The site on this HPt domain-containing protein from Pseudoalteromonas posed a problem of mixed chemistry. Its helices presented leucines, valines and a tyrosine among acidic, basic and neutral polar side chains, so a binder had to cover nonpolar surface while accommodating groups that prefer water.

Target sequence: MFNPNTIQQLKDDVGVDVLTQLMQVFLTESTKLVEQLTAKSVQQSEIERLAHSLKSCARSYGADQLADIAADIENAAKSSPELAIIESKISLLSEVHKKTLNSLPKLN

Starting nanobody (VHH) sequence: EVQLVESGGGLVKPGGSLRLSCAASGFTFDGANMFWFRQAPGKEREFVSAINSFGQTNYADSVKGRFTISRDNAKNSLYLQMNSLRAEDTAVYYCVTLRHDSSSTKFYWGQGTLVTVSS

Predicted complex (target, then binder):
Amino acid sequence: MFNPNTIQQLKDDVGVDVLTQLMQVFLTESTKLVEQLTAKSVQQSEIERLAHSLKSCARSYGADQLADIAADIENAAKSSPELAIIESKISLLSEVHKKTLNSLPKLN
Amino acid sequence: EVQLVESGGGLVKPGGSLRLSCAASGFTFDGANMFWFRQAPGKEREFVSAINSFGQTNYADSVKGRFTISRDNAKNSLYLQMNSLRAEDTAVYYCVTLRHDSSSTKFYWGQGTLVTVSS
């Protein structure tokens, strides 16, 4: 769920207590991005931008599996496939995001 | 190259207010998580506040209700409004971002701006 090398580097840079606070920033931002991507009202024109943001956010905090799914969604949106294809990739996003958030307590 | 330049520090009496600014360059500011950290003399750096790309904010308990982080993406600028200042707020304040490039995740720090709260 989290890349151990990235987590160790963040711990080395700012310490465990600050990292815990930074993970709240990640939790808040990633949750909002997933909510927007999974909203029934999401506009197809927004999906590439939102997926790009989620990929960048997740990668910065070491959530590599979440970042990889976001990259897949971004690439699908760039190829302009039908929304149904993009929606199938988005359905994988919710599961990976839940797994990622469930692993947050284990970083301490 | 990432550059973060803080300004707006100075001497202020307890109970006073101060607004810090940070000019950012060398990266895509509007997609970045931005932070304020501070370091008091003889102490470790501590987290003050964060603002994400959606404008959602987070604060250390010691500053909640007194400090407000904000951003202006058109100006590539980060701000910290500090109200009801106390002697324990005396520190060098740093503008900070976290970026993942092709090889690693790194914190980028400004040079800092000194805030002194004294009678």

All structures and binding effects described here were computed, not measured. Residues are numbered sequentially along each chain, without an antibody numbering scheme. Each mutant was made from, and compared with, the best design so far, called the incumbent.

## Mutant 1: S53K+L98I

Binder Ser53 in CDR2 hydrogen-bonded to target Glu29, while Leu98 in CDR3 lay against target Leu10, Ser60 and Tyr61. With S53K+L98I, predicted binding was weaker. The lysine bonded to the target's own Ser53 instead, and the isoleucine only grazed target Leu22 and Tyr61. Either the exchanged hydrogen bond or the looser packing could have been responsible.

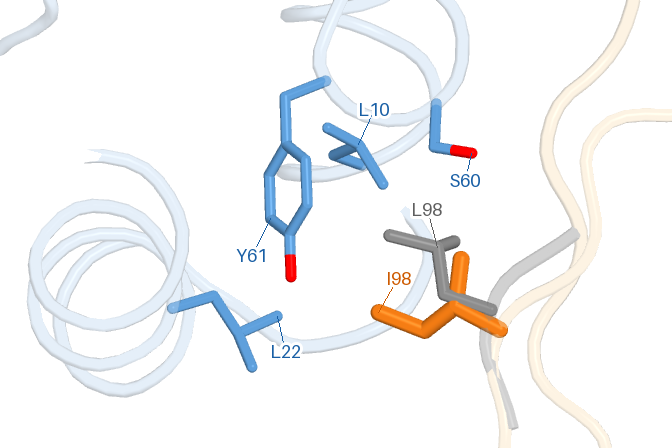
L98I beside target Leu10, Leu22, Ser60 and Tyr61, with the old side chain gray, the new one orange and target residues blue. Here and below, any dashes link polar atoms that lie close in one sampled model; the text counts only contacts that most of the models share.

## Mutant 2: N33E

N33E replaced a CDR1 asparagine that hydrogen-bonded to target Glu29 and Tyr61. The mutant was predicted to bind more tightly and became the incumbent. Local contacts did not explain this, since Glu33 lost both bonds and sat near the like charge of target Glu29. The benefit may have been indirect, as binder framework Arg45 gained contacts with target Val14, Val18 and Gln21.

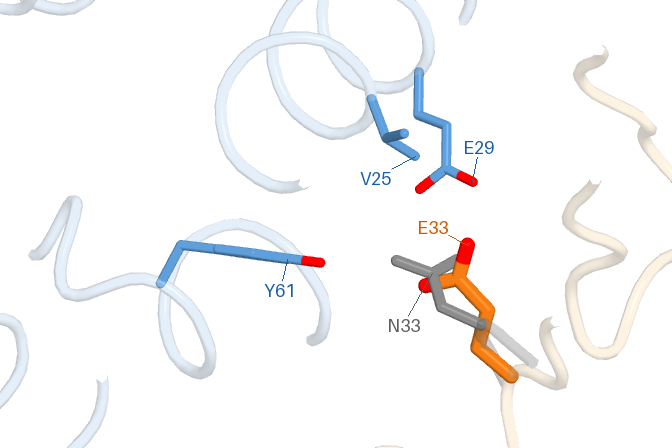
N33E with target Val25, Glu29 and Tyr61.

## Mutant 3: E33Y

E33Y exchanged the glutamate near target Glu29 for an uncharged aromatic residue. The edit was predicted to impair binding. Tyr33 made only marginal contact with target Val25, Glu29 and Tyr61, and binder Phe107 lost its packing against that tyrosine. Relieving the apparent repulsion was seemingly not enough to help.

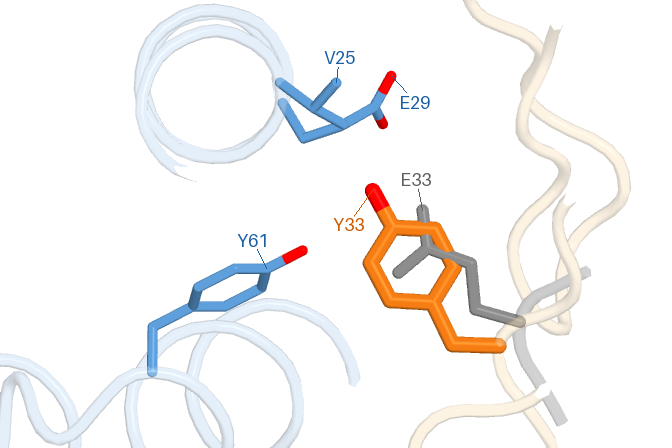
E33Y with target Val25, Glu29 and Tyr61.

## Mutant 4: A50Y+L98W

A50Y+L98W enlarged two binder residues: CDR2 Ala50, which scarcely reached target Val25 and Glu29, and Leu98, which rested on target Ser60 and Tyr61. Predicted binding was much weaker. Both rings packed against their predecessors' partners, and Trp98 added a hydrogen bond to target Ser60, but binder Phe54, His100 and Phe107 each lost a contact. The added bulk may have kept the surrounding interface from closing.

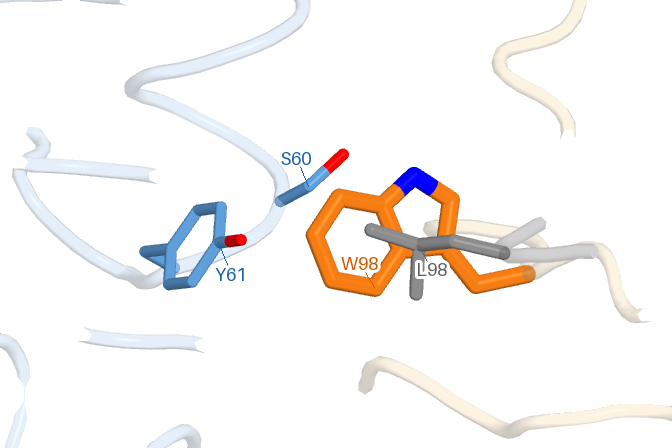
L98W with target Ser60 and Tyr61.

## Mutant 5: T105L

Thr105 in CDR3 touched target Leu10, hydrogen-bonded to the backbone of target Ser60 and bonded through its own backbone to target Gln9. T105L was predicted to weaken binding. Leucine kept the Gln9 and Leu10 contacts but lost the Ser60 bond, while binder Leu98 and His100 lost packing. A larger side chain here probably displaced its CDR3 neighbours.

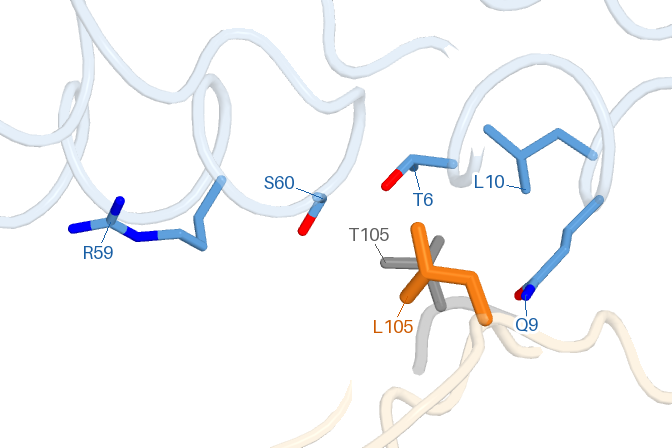
T105L with target Gln9, Leu10 and Ser60.

## Mutant 6: L98W

L98W was next made alone, replacing the leucine that contacted target Ser60 and Tyr61. Predicted binding was essentially unchanged, and leucine was retained. Trp98 packed against Ser60 only, with no contacts lost elsewhere. Because tryptophan was tolerated by itself, the large loss in mutant 4 pointed to A50Y or to the two rings in combination.

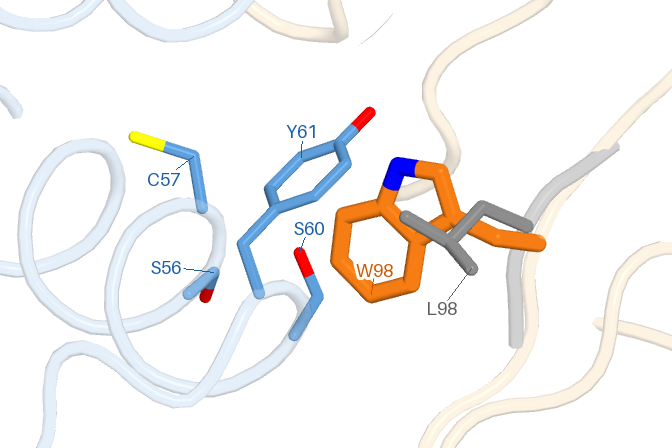
L98W with target Ser56, Cys57, Ser60 and Tyr61.

## Mutant 7: S103L

S103L altered a CDR3 serine whose backbone hydrogen-bonded to target Gln9. The mutant was predicted to bind about as tightly as the incumbent and was not adopted. Leu103 merely brushed Gln9, suggesting that the bond contributed little and that the larger side chain found nothing to cover.

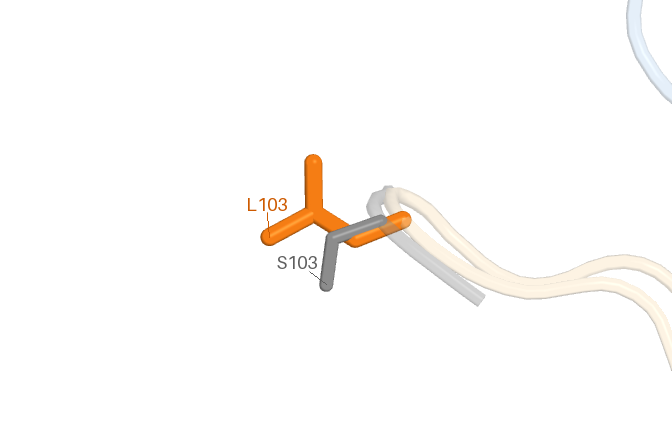
S103L, with no target residue close enough to be drawn.

## Mutant 8: H100F

His100 in CDR3 lay against target Arg59 and Ser60. After H100F, predicted binding was weaker. Phenylalanine kept only the Arg59 contact, and binder Phe107 came away from target Tyr61. Histidine's smaller, polar ring probably fitted this polar patch better.

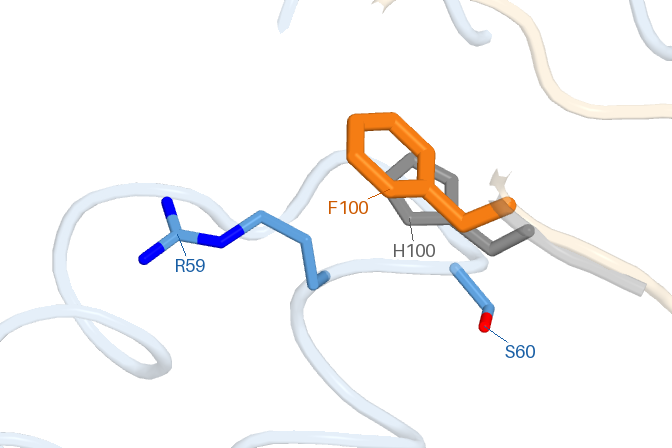
H100F with target Arg59 and Ser60.

## Mutant 9: A50M

A50M lengthened the CDR2 alanine that only just reached target Val25 and Glu29. It was predicted to strengthen binding and was carried forward with N33E. Met50 packed against both residues, and binder Asn52 and Gln56 gained packing on target Glu29 and Leu33, respectively, although Phe54 and Asn58 of the binder lost contacts. Flexible methionine plausibly filled the space more comfortably than a rigid tyrosine had.

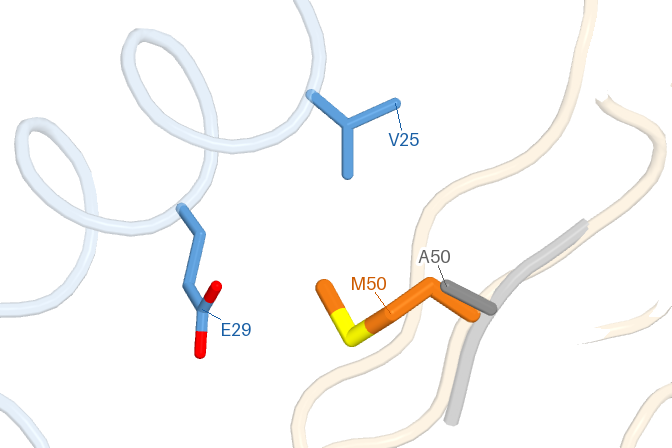
A50M with target Val25 and Glu29.

## Mutant 10: Q56F

Gln56 in CDR2 touched target Leu33 and hydrogen-bonded to target Gln36. Q56F left predicted binding about the same, so glutamine stayed. The ring settled against target Thr28, Glu29 and Lys32, and this new packing may have offset the lost contacts.

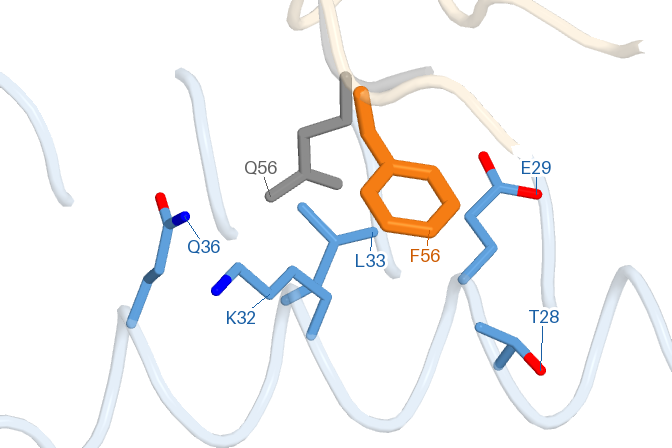
Q56F with target Thr28, Glu29, Lys32, Leu33 and Gln36.

## Mutant 11: Q56E

Q56E turned the same glutamine, in contact with target Leu33 and Gln36, into an acid of similar shape. This mutant was predicted to bind more weakly. Glu56 formed a salt bridge with target Arg49, but its former contacts disappeared, and binder Asn52 and Phe54 lost packing on target Glu29 and Leu50, respectively. The ion pair perhaps failed to repay the cost of desolvating a charge and rearranging CDR2 contacts.

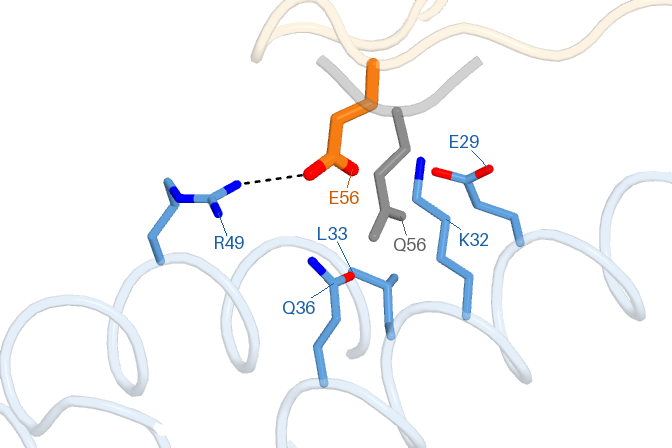
Q56E with target Leu33, Gln36 and Arg49.

## Mutant 12: T57W+F107K

The backbone of CDR2 Thr57 bonded to target Lys32, while CDR3 Phe107 nestled among target Leu10, Val14, Leu22 and Tyr61 and made a backbone bond to target Asp13. T57W+F107K was predicted to impair binding severely. The complex could not be modelled reliably, leaving the new contacts unknown. Placing a charge in a hydrophobic cluster was a likely cause, although the tryptophan's effect could not be separated.

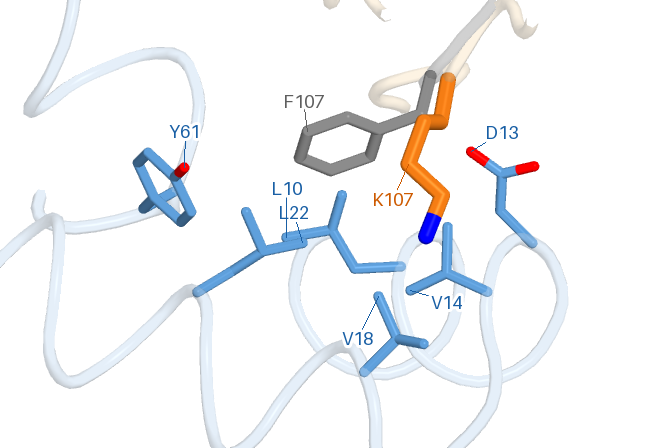
F107K, laid onto the earlier design's pose, with target Leu10, Val14, Leu22 and Tyr61.

## Mutant 13: E33Q

E33Q neutralised the CDR1 glutamate beside target Glu29 while preserving its size. Predicted binding was far weaker. Gln33 only skimmed target Tyr61, and binder Asn52, Phe54 and Gln56 lost or changed packing partners. Glutamate had now outperformed asparagine, tyrosine and glutamine, which suggested that its charge mattered, though the contacts did not show why.

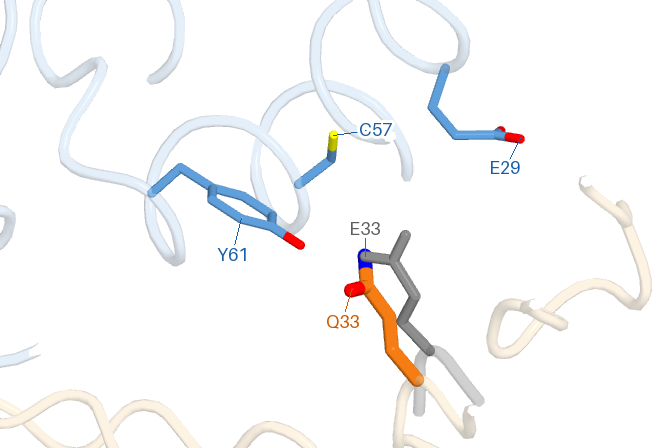
E33Q with target Glu29, Cys57 and Tyr61.

## Mutant 14: H100D

H100D put an acid in place of the CDR3 histidine resting on target Arg59 and Ser60. The edit was predicted to weaken binding. Asp100 hardly reached either residue and formed no salt bridge, and binder Ser103 lost its bond to target Gln9. As with H100F, the result suggested that histidine's fit against both partners was what counted.

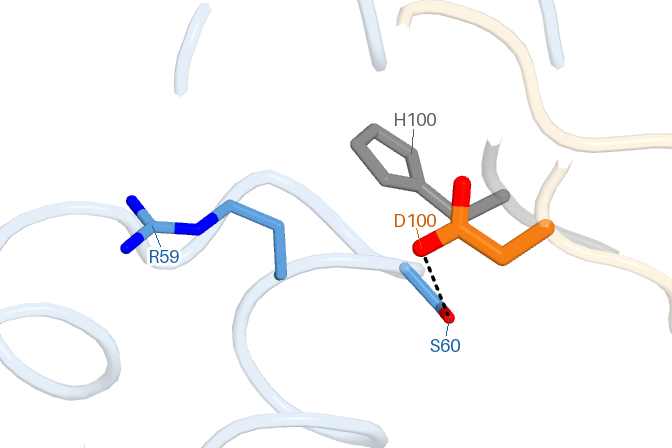
H100D with target Arg59 and Ser60.

## Mutant 15: F54L+T105S

F54L+T105S trimmed two side chains. CDR2 Phe54 contacted target Glu46, Arg49 and Leu50, while CDR3 Thr105 touched target Thr6 and Leu10 and bonded to target Gln9 and Ser60. The pair was predicted to improve binding, and both edits entered the incumbent. Leu54 lay against target Arg49, Leu50 and Ser53, and Ser105 kept all of threonine's contacts except Thr6. The smaller residues may have seated more easily despite some lost CDR2 contacts, but neither was tested alone.

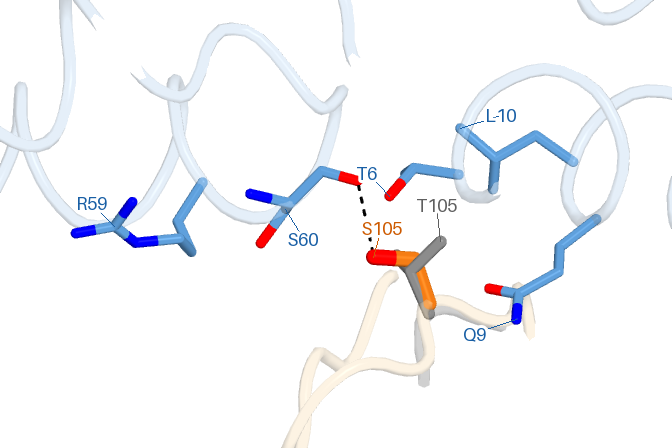
T105S with target Thr6, Gln9, Leu10 and Ser60.

## Mutant 16: N52R

Asn52 in CDR2 hydrogen-bonded to target Glu29. The N52R mutant was predicted to bind much more weakly. Rather than pairing with that acid, the arginine lay against target Leu33. Binder Asn58 took up contact with Glu29, while binder Leu54 and Gln56 lost contacts with target Ser53 and Gln36, respectively. Arginine was probably too long for the position.

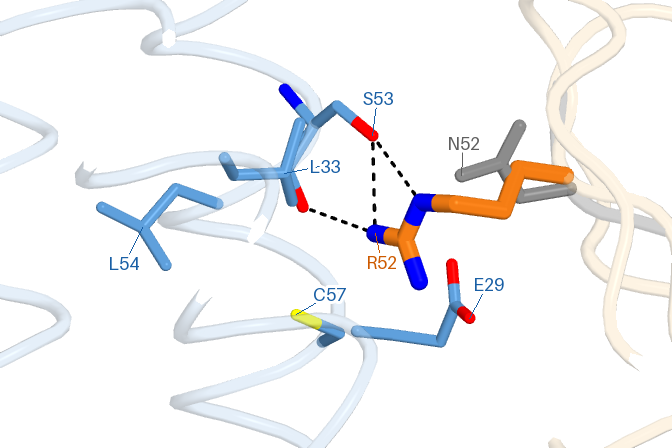
N52R with target Glu29, Leu33 and Ser53.

## Mutant 17: Q56I+S105V

Q56I+S105V made two polar binder residues nonpolar. Gln56 touched target Lys32 and bonded to target Gln36, and Ser105 contacted target Gln9, Leu10 and the Ser60 backbone. No appreciable change in binding was predicted, and the incumbent stood. Ile56 packed against target Lys32 and Leu33, while Val105 kept its Gln9 and Leu10 contacts and traded the Ser60 bond for packing. Nonpolar contact may have compensated for the lost bonds, or the edits may have cancelled each other.

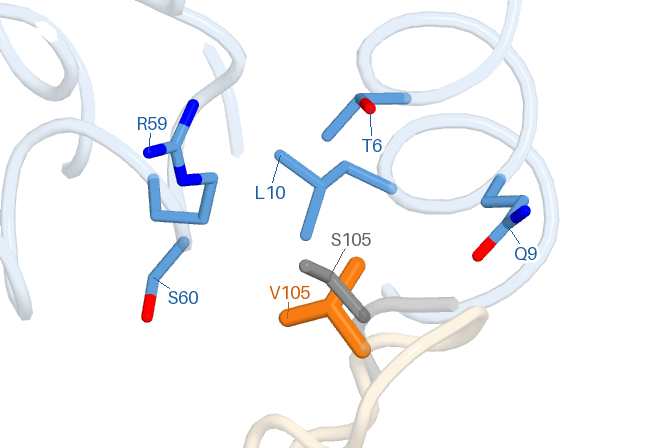
S105V with target Gln9, Leu10 and Ser60.

## The resulting design and the site's preferences

The best design carried N33E+A50M+F54L+T105S. Its interface was modelled with confidence, and its predicted binding was far stronger than that of the starting nanobody.

Final sequence: EVQLVESGGGLVKPGGSLRLSCAASGFTFDGAEMFWFRQAPGKEREFVSMINSLGQTNYADSVKGRFTISRDNAKNSLYLQMNSLRAEDTAVYYCVTLRHDSSSSKFYWGQGTLVTVSS

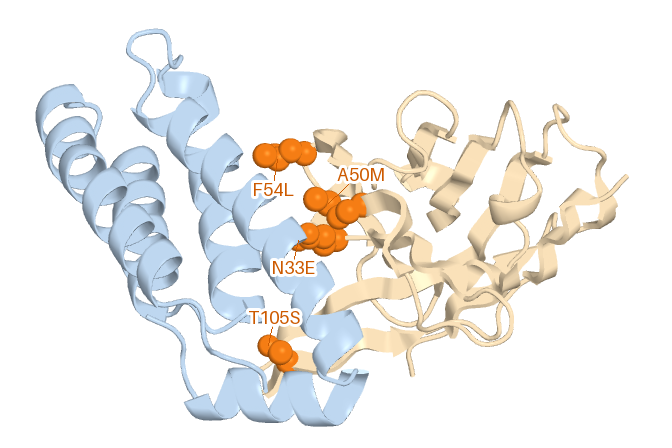
The final complex, with the target pale blue, the binder pale orange and side chains that differ from the start as orange spheres.

The predictions favored a binder that covered target Leu10, Val14, Val18, Leu22, Val25 and Tyr61 with nonpolar side chains. Binder Phe35, Phe37, Phe47, Phe107 and Trp109 supplied aromatic surface, joined by flexible Met50 and by Leu98, where tryptophan was also tolerated. Near target Glu29, they favored a short hydrogen-bonding asparagine at binder position 52 and, for unexplained reasons, glutamate at 33. Near target Ser60, they favored histidine at binder position 100 and a small residue at 105, where serine was preferred in combination with leucine at 54. Binder position 56 accepted several uncharged residues.

The predictions disfavored arginine at binder position 52, leucine at 105, acids at 56 or 100, and every replacement tried for Glu33 or His100. A50Y, S53K+L98I and T57W+F107K were also suspect, although the evidence came only from paired edits. Overall, side chains that fitted without crowding their neighbours were a better guide to predicted binding than the simple pairing of opposite charges.